Client: My target is thioredoxin from Fusobacterium: MSGVIHLNESSFSEDLLQNHEKVLINFWAEWCGPCKFVNHILEELAQEENLIICLINVDKNPKLMQKFQIETIPNVLLYSHGKLIEQVKKLDKLIMKEEIRKKILA

My starting design is this nanobody: QVQLVESGGGSVQAGGSLRLSCVASGDIFRISQIGWFRQAPGKEREGVAALYLAAVKAYYADSVKGRFTVSLDNAKNTVYLQMNSLKPEDTALYYCAASLSPDFVSRRPEDYDYWGQGTQVTVSA

Structure prediction before any mutation:
């Protein structure tokens, strides 16, 4: 299964993370320019790979932001079968898509 | 180079208010965000709020949300931290800091490049 899901506090569950091989979560905000660039890249990847992308708007979901202890946005978390494998930080915009793809396929 | 100077600290009783000021000078057009941080005795420095200048948007640590407000006065190159409903646990040395990085918005101290010297806030019971 692949696709993009906009999660909120009522639709988030640990089962979502555990029931899929790879899930990327990105924490973002409408006013955050760099966040929207990352969202665009992740949406392209979801069309190309068997991957679930979860987008969590931090302004609308303060409890999820607290649960994941998010202090920086954009914040991309890679989960494999419910386990956090990697927090993807500081990617070069020119190679960001391929660097994330490598982490998905590893 | 960016220079930051905090002011407005002082002593106040619980329930009171204070407004801190952070005046920026130097290469201020390179600043992407201004953050407010605090450090209580024996504790690590923690992020209180961050102001993303491009959108003039602030986001806050949960412990201060609803009580603290960040605002910007561009004409004075000054960022304010309005602190209402102060509690003894808000007692700390408060810093403003600037980040030049355009790629994220952060409340983490390690993501900030320039720091002020701090202003003391003391809240008594």
């Amino acid at each position: 299964m692949s696709g993009v899901i906009h999660l909120n506090e009522s639709s988030f569950s640990e089962d979502l993370l555990q029931n899929h091989e790879k899930v990327l979560i990105n924490f973002w905000a409408e006013w955050c320019g760099p966040c929207k660039f990352v969202n665009h890249i992740l949406e392209e990847l979801a069309q190309e790979e068997n991957l679930i992308i979860c987008l969590i708007n931090v302004d609308k979901n303060p409890k999820l932001m607290q649960k994941f202890q998010i202090e920086t946005i954009p914040n991309v978390l890679l989960y494999s079968h419910g386990k956090l494998i990697e927090q993807v930080k500081k990617l070069d915009k020119l190679i960001m898509k391929e660097e994330i793809r490598k982490k998905i396929l590893a | 180079q960016v220079q930051l100077v905090e002011s407005g600290g002082g002593s106040v009783q619980a329930g009171g208010s204070l407004r801190l000021s952070c005046v920026a000078s130097g290469d201020i057009f390179r600043i992407s965000q201004i953050g407010w941080f605090r450090q209580a005795p024996g504790k690590e420095r923690e992020g209180v709020a961050a102001l993303y200048l491009a959108a003039v948007k602030a986001y806050y640590a949960d412990s201060v949300k609803g009580r603290f407000t960040v605002s910007l006065d561009n004409a004075k190159n000054t960022v304010y931290l309005q602190m209402n409903s102060l509690k003894p646990e808000d007692t700390a040395l408060y810093y403003c800091a600037a980040s030049l990085s355009p790629d994220f918005v952060s409340r983490r101290p390690e993501d900030y490049d320039y720091w002020g010297q701090g202003t003391q806030v003391t809240v008594s019971a």

How does it sit?

Consultant: Numbering each chain sequentially, the binder's CDR3 runs along target residues I70 to I73, with backbone hydrogen bonds from V105 to I73 and R107 to E71. Binder residues Y52 and K57, in CDR2, join V105 against the target's W31. Every structure and outcome here is a model's prediction, not a laboratory measurement. This design is the template until a candidate improves on it.

Client: Binder Y52 rests on target W31, Y59 on M65 and E71, and D103 grazes P34, P74 and K93. Is Y52→G + Y59→R + D103→E an upgrade?

Consultant: No, it's a large predicted downgrade, with no reliable pose. Glycine removes a ring from W31, a plausible cause, though three simultaneous substitutions leave the blame open.

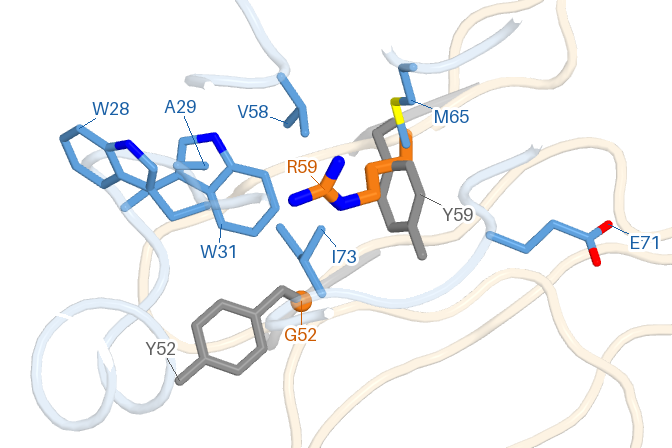
Y52→G and Y59→R laid onto the template's pose near target W31, M65 and E71, with old side chains gray, new ones orange and target residues blue. Here and below, any dashes link polar atoms that lie close in one sampled model; a bond that most other predictions lack is treated as absent in the text.

Client: The binder's D111, in CDR3, only brushes target T72. Tell me whether D111→F affects binding.

Consultant: It seems to: predicted binding improves, and this becomes the template. F111 packs on T72, probably suiting its methyl group better than a carboxylate does. Elsewhere, binder F104 reaches L91, while R107 and R108 form salt bridges with E71. R108 also leaves the like-charged K89, and Y59 loses M65.

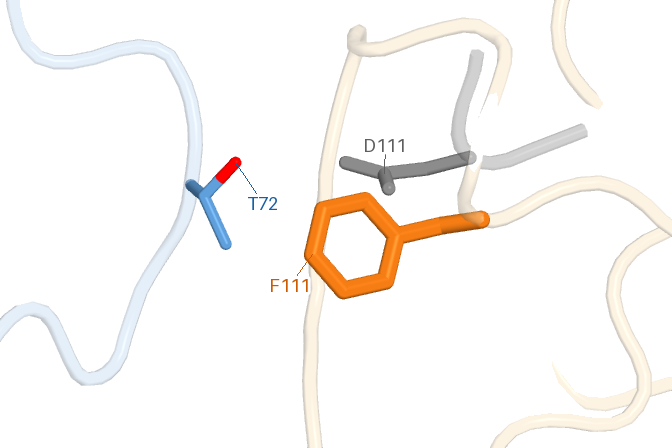
D111→F beside target T72.

Client: Binder F29, in CDR1, has no lasting contact, and Y59 now leans on target W31. Would F29→S + Y59→I strengthen the grip?

Consultant: Yes, the modelled grip strengthens, so both enter the template. I59 touches W31 and M65, while S29 stays off the target. Binder Y52 gains P34, A55 gains W31 and framework D62 gains Q66, though F111 slips off T72. A compact hydrophobic residue may let CDR2 settle closer, but neither substitution appears alone.

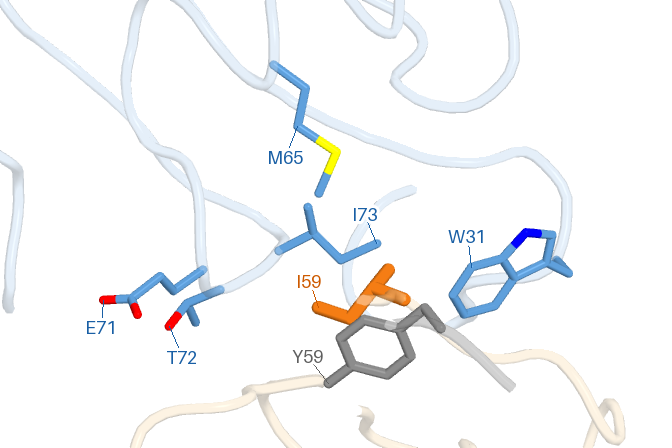
Y59→I near target W31, M65 and E71.

Client: Binder Y52 covers target W31 and P34, F104 lies on T72, and V105 bonds to I73's backbone. I'd welcome your opinion on whether Y52→E + F104→Y + V105→M pushes affinity up or down.

Consultant: Far down in the prediction, which finds no convincing placement. A charge against nonpolar W31 and P34 looks costly, and the longer methionine may crowd the paired backbones.

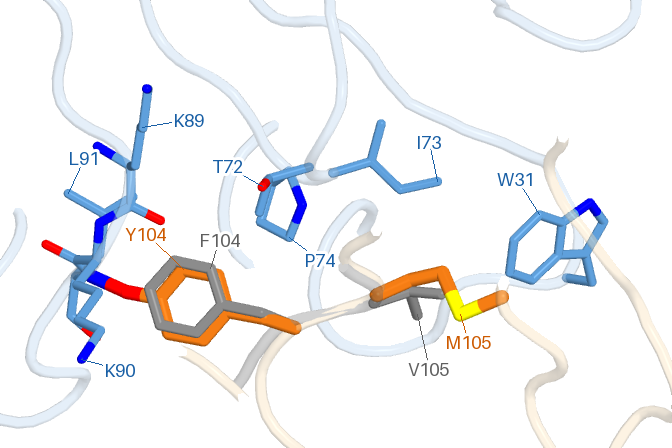
F104→Y and V105→M near target W31, T72, I73 and P74.

Client: Next to V105 and its bond to target I73, binder S106 packs on T72 and hydrogen-bonds to it. Is V105→I + S106→Y an upgrade?

Consultant: No, it's a steep computed downgrade, and the pose becomes uncertain. Tyrosine puts its hydroxyl much farther out than serine does, so it probably cannot keep that close fit. The isoleucine may contribute too.

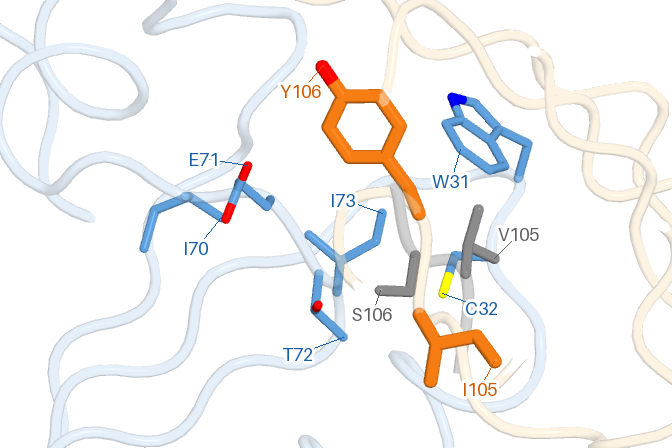
V105→I and S106→Y laid onto the template's pose near target W31, E71, T72 and I73.

Client: Binder A55 touches target W31, and S106 has that bond to T72. Tell me whether A55→I + S106→T affects binding.

Consultant: It seems to: predicted binding weakens sharply. Both new residues keep the old contacts, but binder Y52 loses P34. Added branching might nudge the loops out of place, although the contacts explain little of so large a drop.

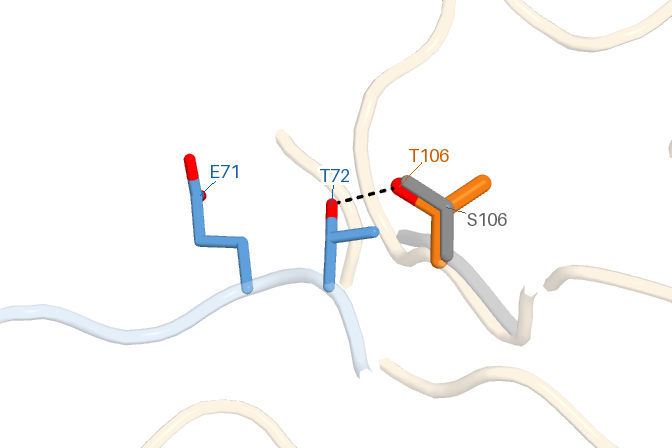
S106→T beside target E71 and T72.

Client: Would F104→H + V105→S strengthen the grip? Those binder residues pack on target T72 and pair with I73, respectively.

Consultant: No, the modelled grip is much weaker, with no dependable docking. Serine can still make backbone bonds, so I suspect the cost lies in making two neighbouring hydrophobic positions polar.

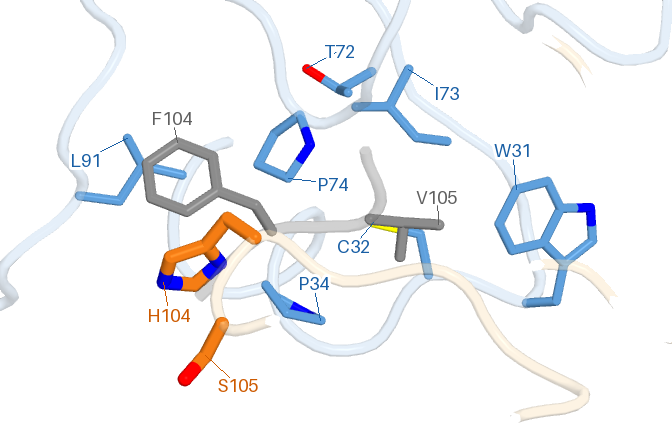
F104→H and V105→S near target W31, T72, I73 and P74.

Client: Binder A58, in CDR2, hardly reaches target W31. Does A58→Y push affinity up or down, in your opinion?

Consultant: Down, by prediction. Y58 finds no stable partner, and three binder contacts go: Y52 with P34, I59 with M65 and D62 with Q66. F104 gains K90 and F111 regains T72, evidently without compensating. The bulk seems to disturb how CDR2 sits.

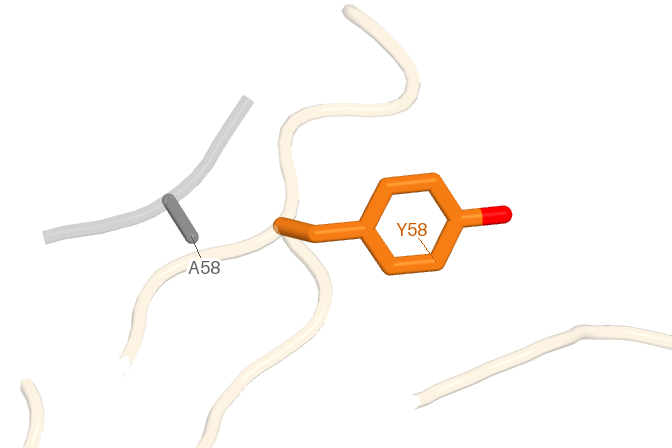
A58→Y, with no target residue close enough to be drawn.

Client: Binder I59 spans target W31 and M65, F104 meets T72, and V105 pairs with I73. Is I59→H + F104→N + V105→I an upgrade?

Consultant: No, it's a major predicted downgrade. N104 keeps T72, and I105 keeps its backbone bond while adding W31, C32 and P34. But H59 only skims W31, Y52 loses P34, A55 loses W31, and R107's salt bridge breaks. CDR3's new contacts may come at CDR2's expense.

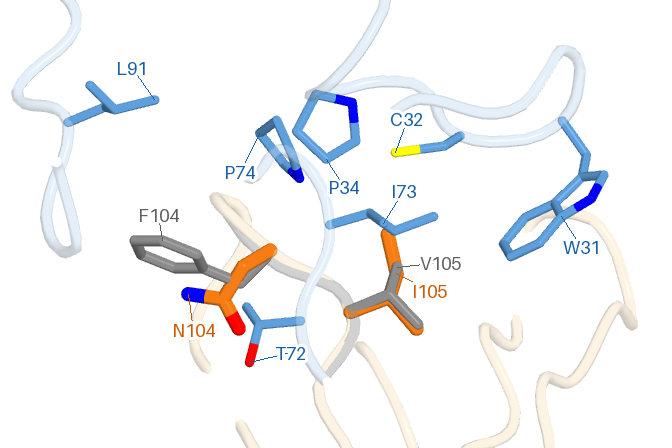
F104→N and V105→I near target W31, C32, P34 and T72.

Client: Binder A58 skims target W31, while R107 holds E71 through packing, a backbone bond and a salt bridge. Tell me whether A58→F + R107→S affects binding.

Consultant: It seems to: computed binding weakens greatly, and no trustworthy pose emerges. Phenylalanine may repeat tyrosine's trouble at 58, and serine offers little surface to lay against E71. I can't separate the two.

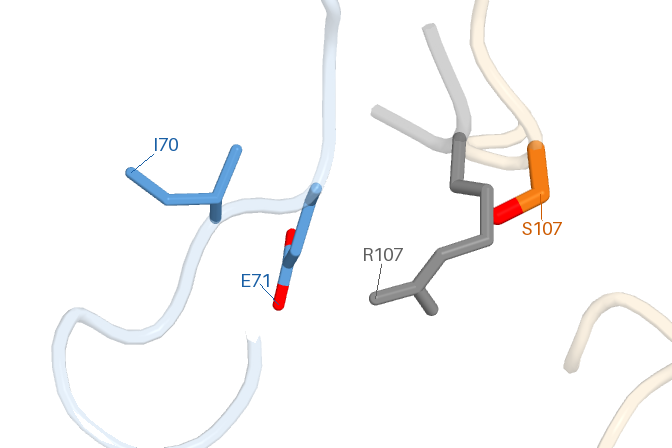
R107→S beside target I70 and E71.

Client: Binder A55 sits on target W31, F104 sits on T72, and F111 just brushes T72. Would A55→W + F104→V + F111→Y strengthen the grip?

Consultant: No, predicted binding stays roughly where it is, so the template stands. W55 packs on W31 and hydrogen-bonds to its backbone, V104 touches T72 and P74, and Y111 remains marginal. Apparently 55 can take bulk and 104 needs no ring, though gains and losses could be cancelling.

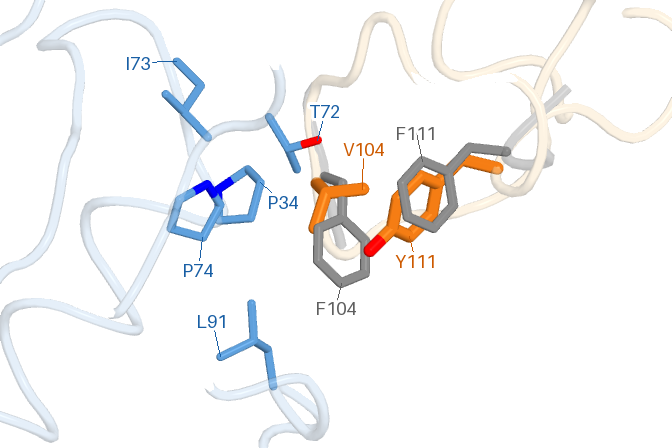
F104→V and F111→Y near target T72, P74 and L91.

Client: What is your view of V105→Y alone, at the binder residue paired with target I73: affinity up or down?

Consultant: A long way down, the model predicts. Y105 keeps the backbone bond and packs on W31 and I73, yet Y52 loses P34. The ring probably takes too much room where both loops meet W31.

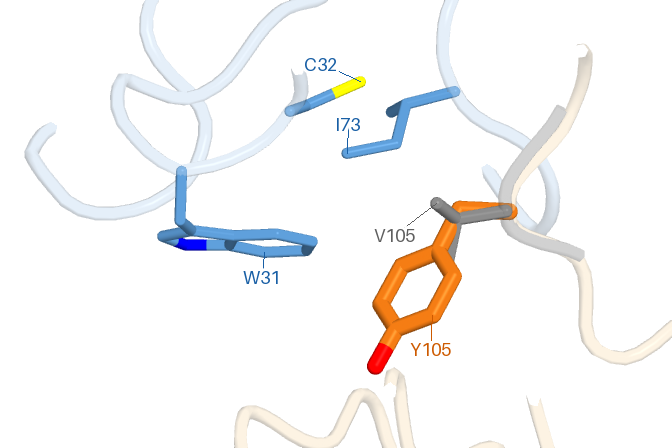
V105→Y near target W31, C32 and I73.

Client: Binder Y52 lies across target W31 and P34. Is Y52→R an upgrade?

Consultant: No, it's a severe predicted downgrade, leaving no credible pose. Tryptophan and proline offer ring faces, which a flexible, charged side chain likely covers less well than tyrosine.

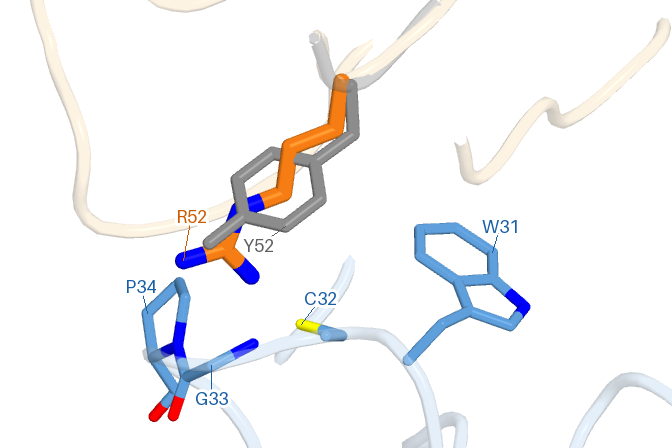
Y52→R laid onto the template's pose near target W31, G33 and P34.

Client: At that same contact with target W31 and P34, tell me whether Y52→H affects binding.

Consultant: It seems to: modelled binding weakens, though less than with arginine. H52 holds W31 but loses P34. A ring apparently preserves the pose, while tyrosine's larger one reaches both partners.

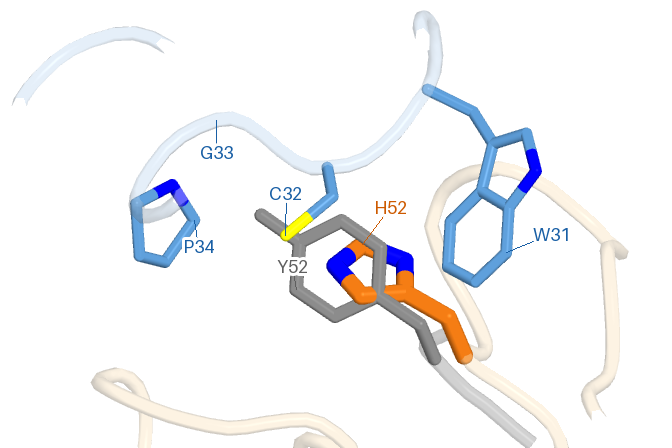
Y52→H near target W31, G33 and P34.

Client: Binder S101, in CDR3, has no regular partner, F104 rests on target T72, and R107 has its salt bridge and other contacts with E71. Would S101→N + F104→L + R107→I strengthen the grip?

Consultant: Yes, it strengthens predicted binding, and all three join the template. N101 stays clear of the target, L104 keeps T72, and I107 retains the packing and backbone bond with E71. Binder S106 adds a hydrogen bond to E71's backbone. The salt bridge from 107 appears dispensable, perhaps because R108 supplies another, but no single substitution can take the credit.

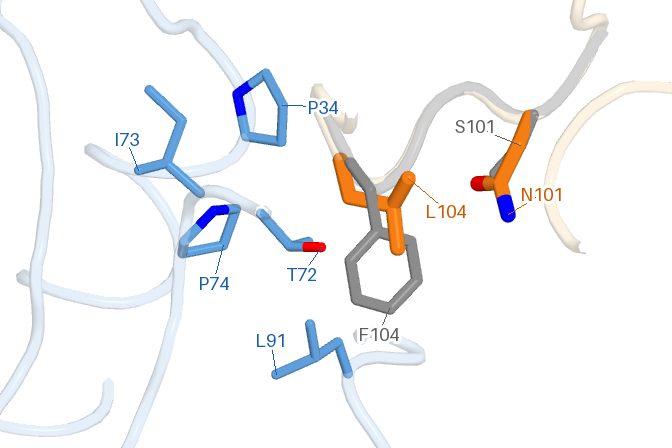
S101→N and F104→L near target T72, P74 and L91.

Client: Binder K57 packs on target W31, A58 grazes it, and S106 bonds to E71 and T72. I'd welcome your opinion on whether K57→W + A58→F + S106→N moves affinity up or down.

Consultant: Heavily down in the prediction, with no settled binding position. Two large rings may crowd CDR2, and asparagine may miss serine's short hydrogen bonds. Either could be enough.

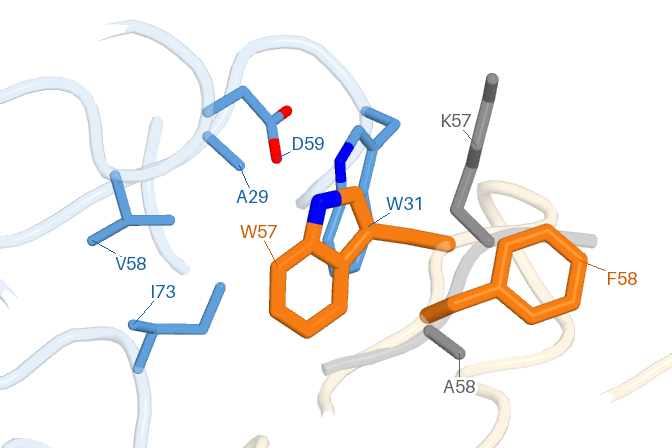
K57→W and A58→F laid onto the template's pose near target A29, W31 and V58.

Client: Binder A54 makes no consistent contact, I59 bridges target W31 and M65, and L104 meets T72. Is A54→P + I59→Y + L104→F an upgrade?

Consultant: No, it's a large computed downgrade despite added contacts. Y59 packs on M65 and E71 and bonds to the backbone of I70, E71 and T72, but leaves W31. F104 touches T72, P74 and K90, and F111 returns to T72. P54 stays off the target, yet could strain CDR2. The other two substitutions undo parts of earlier winning candidates, so the cause is unclear.

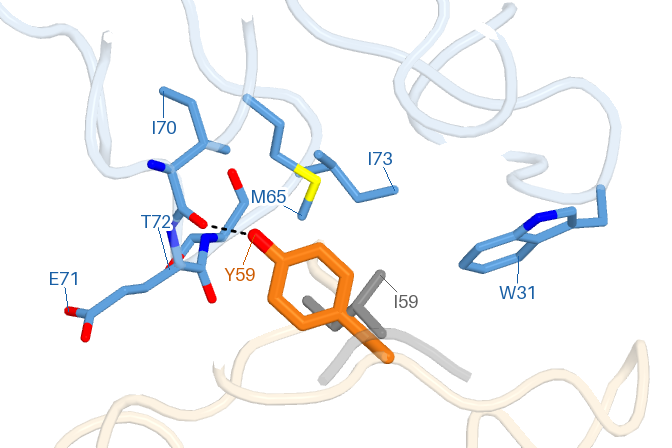
I59→Y near target W31, M65, I70, E71 and T72.

Client: Which design comes out best, and what does this target want?

Consultant: The best carries F29→S + Y59→I + S101→N + F104→L + R107→I + D111→F. It has a confidently modelled interface and is predicted to bind far better than the start: QVQLVESGGGSVQAGGSLRLSCVASGDISRISQIGWFRQAPGKEREGVAALYLAAVKAIYADSVKGRFTVSLDNAKNTVYLQMNSLKPEDTALYYCAASLNPDLVSIRPEFYDYWGQGTQVTVSA

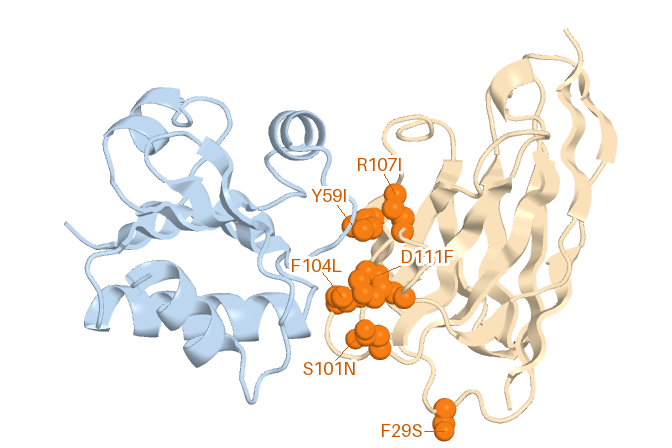
The whole final complex, with the target pale blue, the binder pale orange and side chains that differ from the start as orange spheres.

Consultant: The predictions favor a binder that holds two neighbouring features. One is the target's nonpolar patch of W31, P34 and M65. It suits tyrosine at binder position 52, spanning W31 and P34, and a compact hydrophobic residue such as isoleucine at 59, with A55 and K57 also against W31.

The other is the target's E71 to I73 stretch, which pairs with CDR3's backbone at 105 and 107. The favored side chains are valine at 105, a small serine at 106 for hydrogen bonding, hydrophobic residues at 104 and 107, and arginine at 108 for E71's charge. Phenylalanine is preferred to aspartate at 111, even though its own contact does not persist.

The predictions argue against charge or a smaller ring at 52, and against aromatic bulk at 58 or 105. Replacing S106 or making 104 polar also looks risky, though that evidence comes only from combined substitutions. Extra contacts alone are a poor guide, especially when Y52 loses P34.